# Side-chain swaps in a minibinder for an Asgard oxidoreductase

The target is a nitroreductase family deazaflavin-dependent oxidoreductase from the Asgard group, possibly a single domain of it: MSEKFKLNEKSIVARHQKGNVRFRKFTKQLNRIFSFLYRINLLPLFGVGRTMILLKTIGRKTGKKRTTPVLCRIFHTGELTLYSARGKKADWLRNILADEKKQTNIQKGFRRMKVEAKLVEPVEEREEHLKYWFENLDDAKYIFGYERDKHGDVTATEEFKKIAKSIEFIQLIPVK

The starting binder has 63 residues: MSFNEKLLKELEEKSKVPNKKTLRKVLNDAIIFLMSNEGLSDKDFKAVIKVIIELMKKILKNL

A model of the two together, with the target as the first chain:
């Protein structure tokens, strides 16, 4: 009998959702170092650009440039897709959505490009994205604490549906 | 064994495998683990950094 899946309190998603001040300070420091090493193409040289991008936004209130490293994977729809553990509360997402065209610049690997952001709606489509992640992307272990061998298929559980309601998925579509 | 200790041990074990396809994947996993874990002790932080450095060295050797 498979082990019941519950979002691990120490998983990445759970920590972001709790808003722990020490966790956010820690991630800010790492983000600064990561962004520098990524911007100078050191991390892309080692292949990090396959799973991580730099998201370059404009602060909606300050007008200042902001750089946020985020996980970016290709999902079942074929689109480059981000997720937000804090849902629509994430500042980087709010900054993109404040843009009239919902556009922002990214660096993916060695490439710099402009993209348009589209939120995945409705929640049933977010559930399909989360299902794809659990079934096909093995970093779900670090992000959610989900292990297929231990938990089996959890897509019908209330915990899975709760997670899908709490996060956002954002498709990135290249602009000419 | 805690969630973090289990994952760190798994990363350390995977970093010793000489498979070229696996090295870049394990590097990405180690970076995701590092960037998500403010709760690491100084000892565990140094261990993750050591794993990352070893993986980068192995990748460079195979370029």
């Amino acid at each position: 009998m498979s082990e019941k899946f519950k979002l691990n309190e120490k998983s990445i998603v759970a920590r972001h959702q709790k808003g722990n001040v020490r966790f956010r300070k820690f991630t800010k420091q790492l983000n600064r170092i990561f962004s520098f090493l990524y911007r100078i193409n050191l991390l892309p040289l080692f292949g990090v650009g396959r799973t991580m991008i730099l998201l370059k936004t404009i602060g909606r209130k300050t007008g200042k440039k902001r750089t946020t490293p985020v996980l970016c994977r290709i999902f079942h729809t074929g689109e480059l897709t981000l997720y937000s553990a804090r849902g629509k509360k994430a500042d980087w997402l709010r900054n993109i959505l404040a843009d009239e065209k919902k556009q922002t610049n990214i660096q993916k690997g060695f490439r710099r490009m402009k993209v348009e952001a589209k939120l995945v709606e409705p929640v049933e489509e977010r559930e399909e994205h989360l299902k794809y992640w659990f079934e096909n992307l093995d970093d779900a272990k670090y992000i959610f604490g989900y292990e297929r061998d231990k938990h089996g298929d959890v897509t019908a559980t209330e915990e899975f549906k709760k997670i899908a309601k709490s996060i956002e998925f954002i498709q990135l579509i290249p602009v000419k | 064994m805690s969630f973090n200790e289990k994952l760190l041990k798994e990363l350390e074990e995977k970093s010793k495998v000489p498979n070229k396809k696996t090295l870049r994947k394990v590097l990405n996993d180690a970076i995701i683990f590092l960037m998500s874990n403010e709760g690491l002790s100084d000892k565990d932080f140094k261990a993750v950094i050591k794993v990352i450095i070893e993986l980068m060295k192995k990748i460079l050797k195979n370029l």

The site is largely helical. On the target, Leu30, Phe34, Phe46, Met52 and Pro69 offer nonpolar surface, Tyr142 sits among the charged Asp138, Lys141 and Glu147, and Ile12 lies toward the N-terminus. The binder approaches with three helices and the loop after helix 2.

All structures and effects here are computed, with predicted complexes judged at their interface, and none is measured. Each design is built on and compared with the working design, meaning the best so far.

## Helix 1 and the helix 2 face

F3W leaves predicted binding about level. In helix 1, binder Phe3 rests against target Asn8, Lys10 and Gly145. Tryptophan keeps these and adds target Ser11, with no evident benefit from the larger ring.

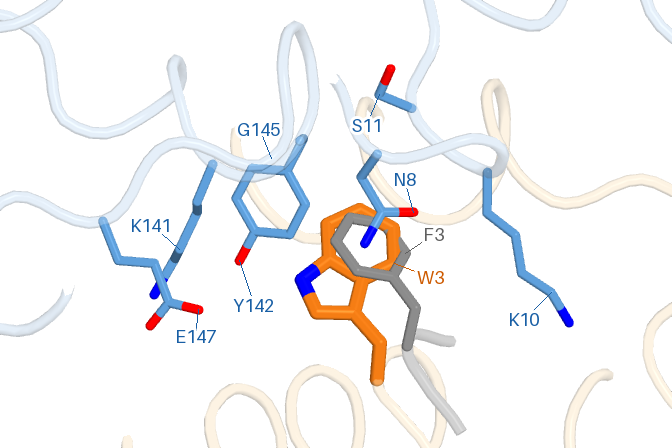
F3W beside target Asn8, Lys10, Ser11 and Gly145, with the old side chain gray, the new one orange and target residues blue. In every panel, a dashed line is a polar contact in that particular model; the discussion ignores those that don't recur across predictions.

R24D also makes little predicted difference. Binder Arg24, in helix 2, hydrogen-bonds to the backbone of target Phe46, whereas aspartate forms a salt bridge with target Arg50. Either charge finds a partner, so the starting sequence stays.

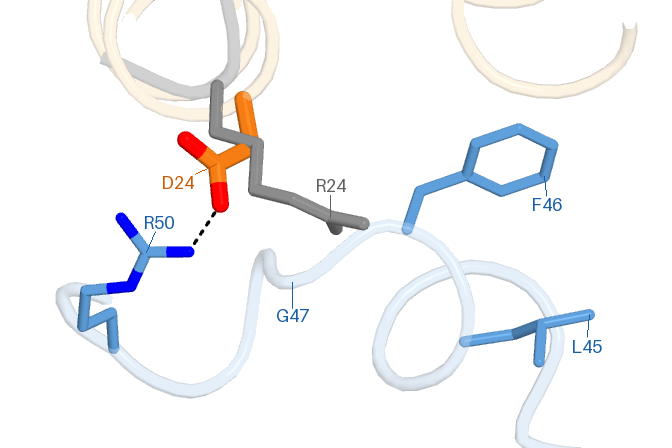
R24D with target Leu45, Phe46, Gly47 and Arg50.

N28D+L34D+I59V+L60W comes out behind in the prediction. Originally, binder Asn28 hydrogen-bonds to target Thr51, binder Leu34 grazes target Leu30, and binder Ile59 and Leu60 cover target Phe46. The variant cannot be placed reliably, so its contacts are unknown and no single swap can be blamed.

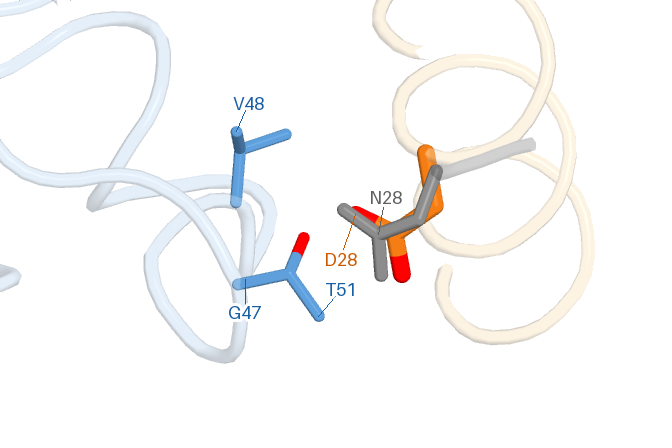
N28D with target Gly47, Val48 and Thr51.

I31V gives a large predicted gain and becomes the working design. Shorter by one carbon, this helix 2 side chain keeps target Phe34 and adds Val48. Binder Ile32 also gains target Thr51 and Asp139, and binder Leu11 reaches target Tyr142, although the salt bridge from binder Lys6 to target Glu147 disappears. Less bulk plausibly lets the helix seat more closely.

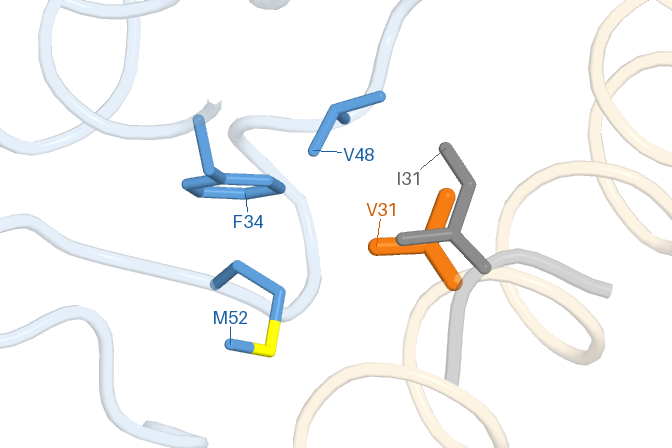
I31V with target Phe34, Val48 and Met52.

N19D+M35F+S36A+L55A is predicted to boost binding, and all four swaps carry forward. Binder positions 19 and 55 have no lasting target contact before or after. In helix 2, Phe35 meets the same target residues as methionine (Leu30, Phe34, Met52 and Pro69), perhaps filling that nonpolar patch more rigidly. Binder Ser36 touched target Ile12 and hydrogen-bonded through its backbone to His16. Alanine instead makes a backbone-to-backbone bond with target Ile12 and touches Ile143. Binder Asp29 gains a hydrogen bond to target Tyr142, and the Lys6 bridge returns. The credit belongs to the set.

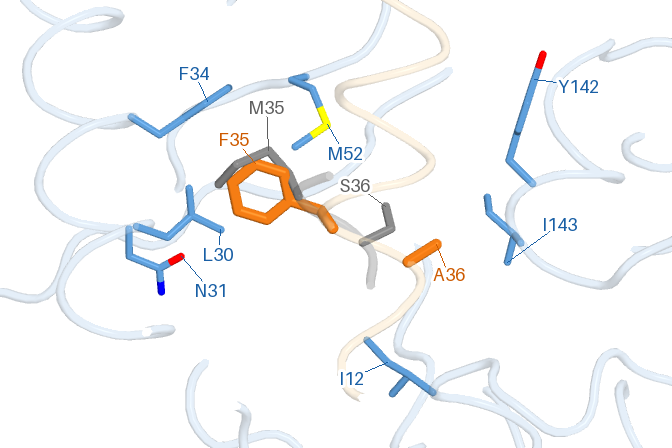
M35F+S36A with target Ile12, Leu30, Phe34, Met52 and Ile143.

## The charged patch and the end of helix 2

With E10L, predicted affinity decreases. Binder Glu10 in helix 1 forms a salt bridge with target Lys141, while leucine only brushes Lys141 and Tyr142. The binder's Lys6 bridge goes too. The charge pair seems worth having despite the like charge of nearby target Glu147.

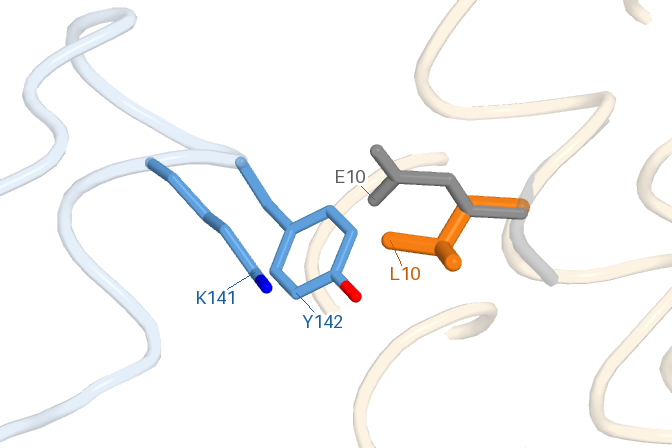
E10L with target Lys141 and Tyr142.

K6M+D29P+A36V+L60T brings a large predicted loss. These swaps replace binder residues that contact target Glu147, Tyr142, Ile143 and Phe46, respectively, and the model finds no dependable arrangement for the new complex. Proline in the middle of helix 2 is a suspect because it interrupts backbone hydrogen bonding, but it is not tested alone.

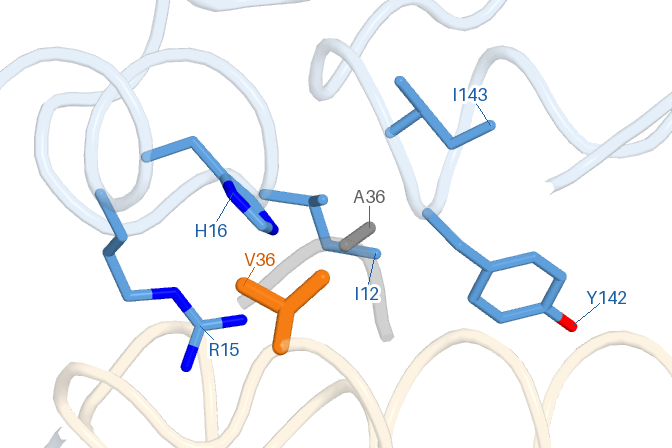
A36V with target Ile12, Arg15, His16, Tyr142 and Ile143.

L27E+F33I+F35Y+E38R is predicted to bind far more weakly. Binder Leu27 lies against target Phe46 and Val48, a greasy surface that glutamate hardly reaches. Binder position 33 keeps target Tyr142. Tyrosine at 35 gains target Asn31 but loses Leu30 and Phe34. In the loop, arginine at 38 trades target Ile12 and a salt bridge with Arg86 for His16 and Phe23. Lost nonpolar packing and lost charge pairing could both contribute.

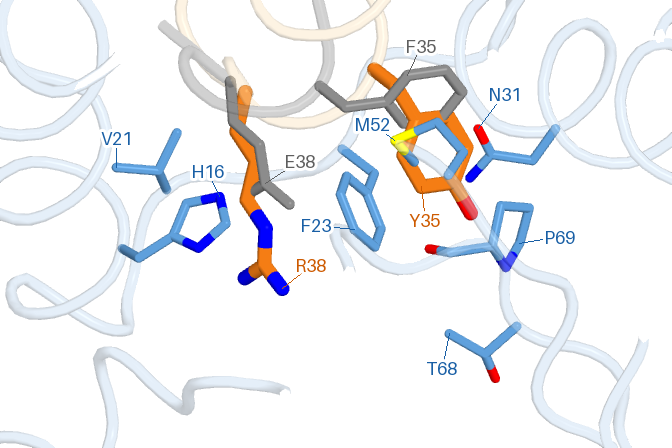
F35Y+E38R with target His16, Phe23, Asn31, Met52 and Pro69.

R24W+K25D+F35M+L60S also falls far behind in the prediction. Tryptophan gives up binder Arg24's hydrogen bonds to the backbone of target Leu45 and Phe46, and aspartate gives up binder Lys25's salt bridge with target Asp138. Both replacements merely skim the target. Binder Met35 keeps the phenylalanine's partners and Ser60 still touches target Phe46, so the polar losses are the most visible, if unproven, cause.

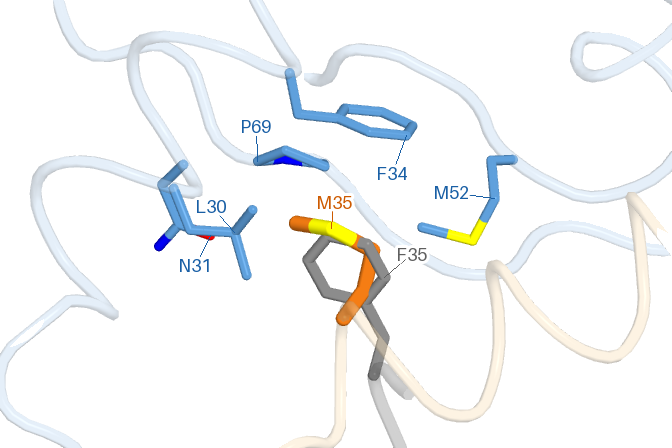
F35M with target Leu30, Asn31, Phe34, Met52 and Pro69.

K6R is essentially neutral in the prediction and is not kept. Like lysine, arginine pairs with target Glu147 while sitting near the positive Lys150, so the electrostatics change little.

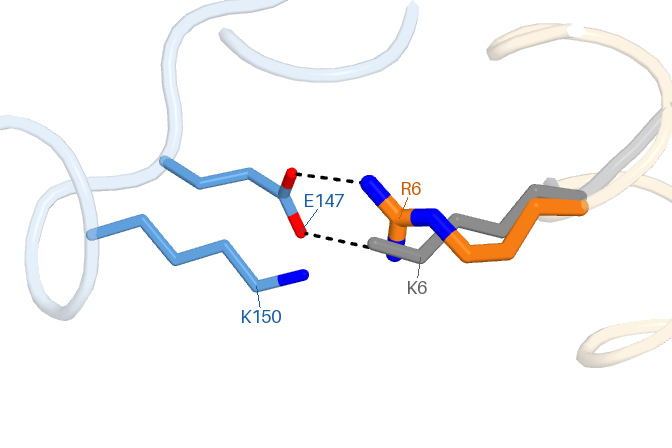
K6R with target Glu147 and Lys150.

## The loop and helix 3

R24Y+F35L+N37K+E38R is predicted to diminish binding. Binder Tyr24 leans on target Phe46 without arginine's hydrogen bonds, and Leu35 loses target Leu30 and Pro69. Binder Asn37 bonds through its own backbone to target Arg24, and also to the backbone of target Tyr142, whereas lysine just touches target Thr27. Binder Arg38 finds several contacts around target Arg15 but now faces Arg86 with a like charge. Any of these could contribute.

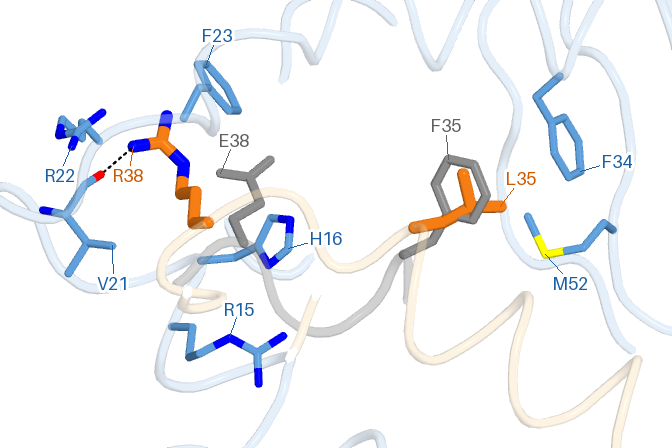
E38R+F35L with target Arg15, His16, Phe23, Phe34 and Met52.

M56T produces a predicted loss. In helix 3, binder Met56 spans target Leu43 and Phe46, while threonine reaches only Phe46, and the binder's Lys6 bridge also drops out. A long nonpolar side chain appears to suit this spot better than a short polar one.

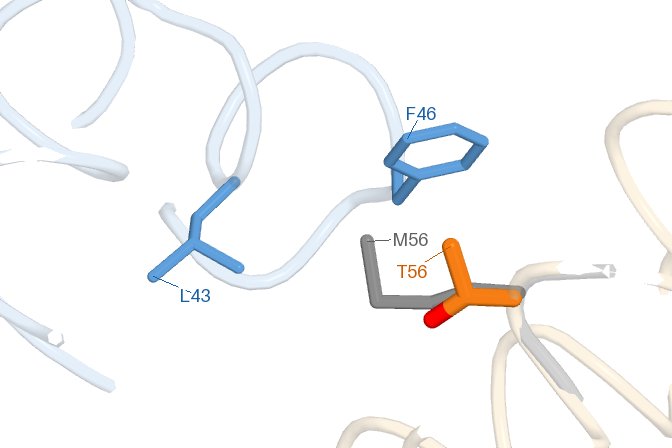
M56T with target Leu43 and Phe46.

Predicted affinity holds steady with E38D. The shorter acid keeps target Ile12, switches its salt bridge from target Arg86 to Arg15, and adds a backbone bond with target Lys10. One charge pair seems to substitute for the other, and the working design retains glutamate.

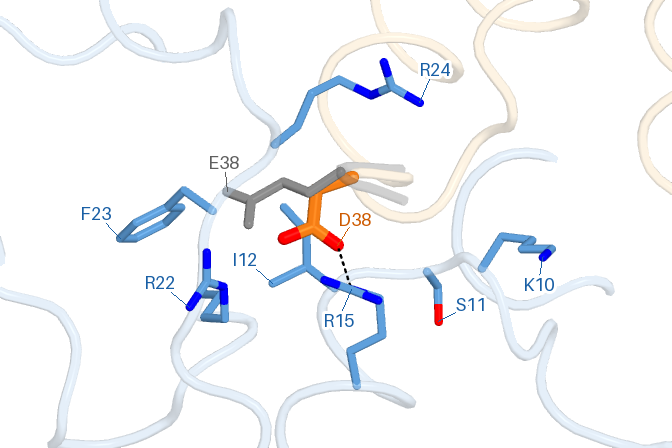
E38D with target Lys10, Ile12 and Arg15.

F3Q+N28A+F35I+A36F is predicted to diminish binding sharply. Binder Gln3 trades ring packing on target Gly145 and Glu147 for a hydrogen bond to Asn8. Alanine at 28 loses the bonds to target Thr51 and the Gly47 backbone, and isoleucine at 35 loses target Pro69. Binder Phe36 reaches target His16, Met52, Pro69 and Val70 but gives up Ile143 and the backbone bond with Ile12. Its bulk may displace the helix, though the other swaps blur that reading.

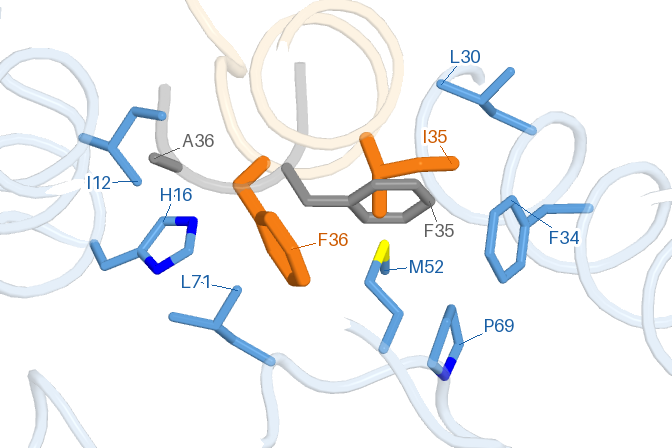
F35I+A36F with target Ile12, His16, Phe34, Met52 and Pro69.

N37I by itself causes a large predicted loss. Isoleucine cannot reproduce binder Asn37's side-chain hydrogen bond to the backbone of target Tyr142, and its branching may also disturb the loop. The complex is too uncertain to tell these explanations apart.

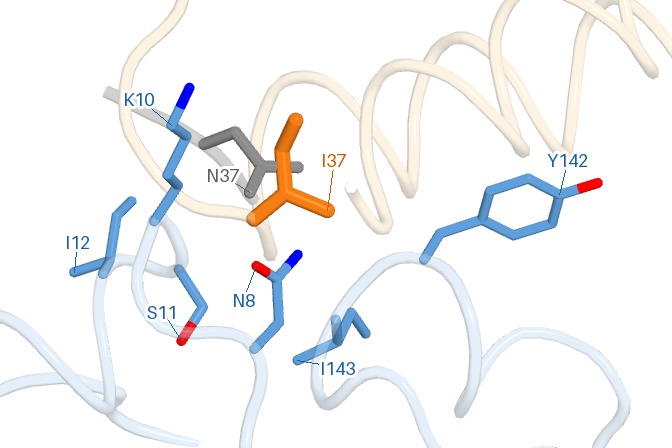
N37I, laid onto the earlier design's pose, with target Asn8, Ile12, Tyr142 and Ile143.

I59M leaves the prediction much as it was. Both side chains reach from helix 3 to target Phe46, which apparently accepts either nonpolar shape.

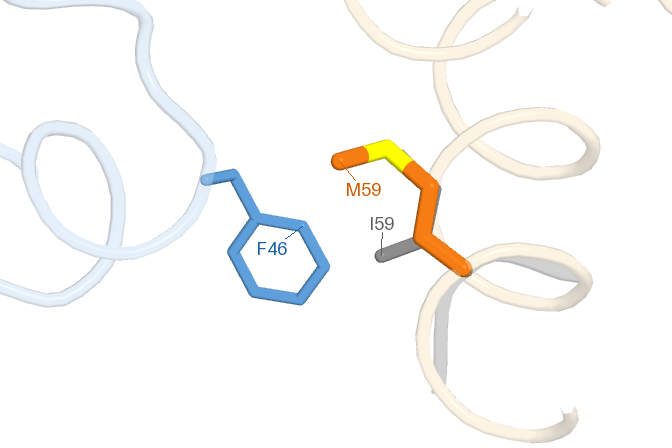
I59M with target Phe46.

L60Y likewise brings no clear predicted change. Tyrosine lies against target Phe46 as leucine does, so an aromatic ring seems tolerated without adding much. Neither this swap nor I59M carries forward.

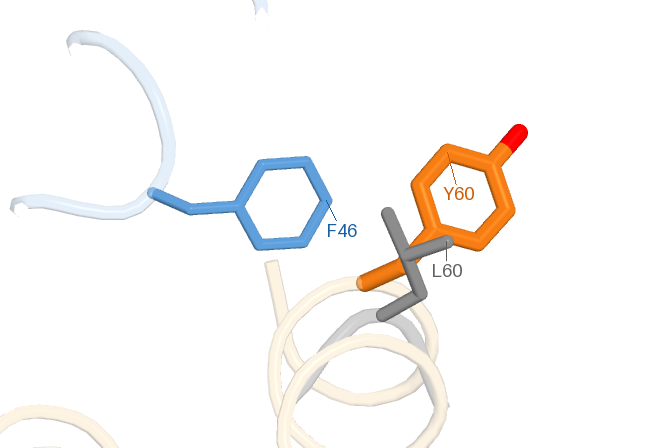
L60Y with target Phe46.

## Around target Tyr142 and Ile143

A36V, this time alone, is predicted to bind more weakly. Valine still touches target Ile143 but loses the backbone bond with Ile12. The binder also loses Asn37's bond to target Tyr142 and the Lys6 bridge. A branched side chain probably crowds this end of helix 2.

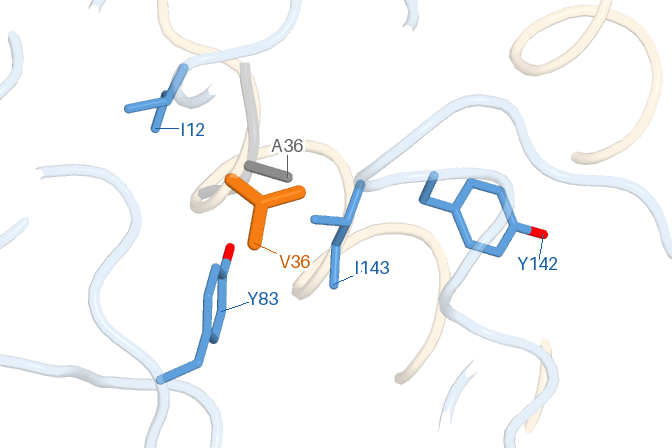
A36V with target Ile12, Tyr83, Tyr142 and Ile143.

L11F comes out about even in the prediction and is not kept. Leucine and phenylalanine both contact target Tyr142 from helix 1. The binder's Lys6 bridge vanishes here too, as it does with I31V, so its absence alone is a poor guide to outcome.

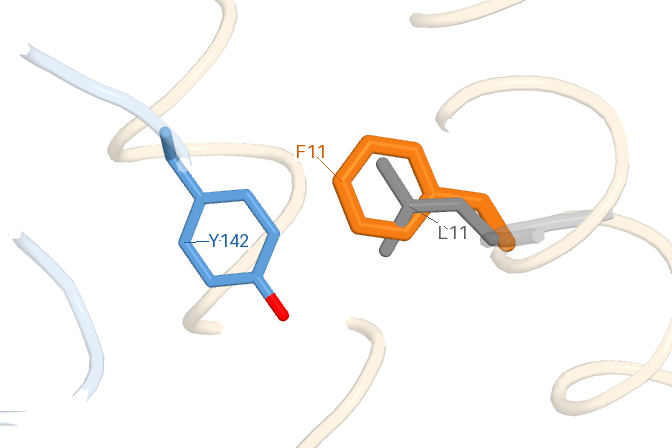
L11F with target Tyr142.

## What this target asks of a binder

The best design overall is N19D+I31V+M35F+S36A+L55A, which has a confidently modelled interface and is predicted to bind far more tightly than the start: MSFNEKLLKELEEKSKVPDKKTLRKVLNDAVIFLFANEGLSDKDFKAVIKVIIEAMKKILKNL

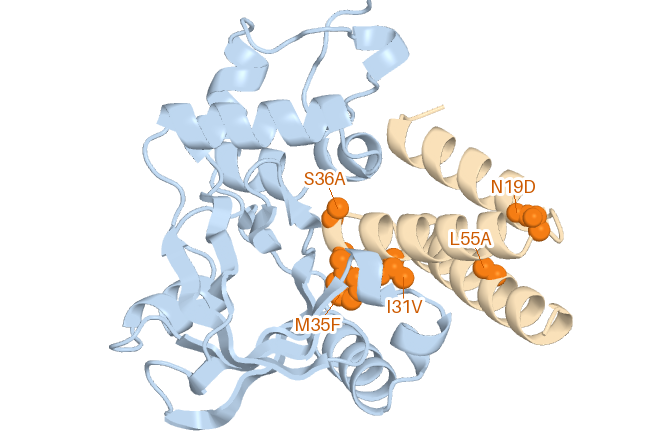
The final complex, with the target pale blue, the binder pale orange and side chains that differ from the start as orange spheres.

The predictions favor a close-fitting, nonpolar helix 2. Binder position 31 does better with valine than isoleucine against target Phe34, and position 36 with alanine than valine beside target Ile12 and Ile143. Phenylalanine at 35 covers target Leu30, Phe34, Met52 and Pro69, although its contribution is never isolated. Binder Leu27, Met56, Ile59 and Leu60 surround target Phe46, where length appears to matter at 56 while 59 and 60 accept other sizeable hydrophobic residues.

Among polar contacts, the predictions favor binder Asn37 at the target Tyr142 backbone and binder Glu10 opposite target Lys141. Either acid serves at binder position 38, either lysine or arginine at 6, and arginine or aspartate at 24. Larger rings at 3 and 11 offer no predicted advantage.

The changes to avoid, on these predictions, are added bulk at 31 or 36, a short polar residue at 56, and hydrophobic replacements for Glu10 or especially Asn37. Proline at 29, glutamate at 27 and arginine at 38 also look unfavorable, but each appears only alongside other swaps.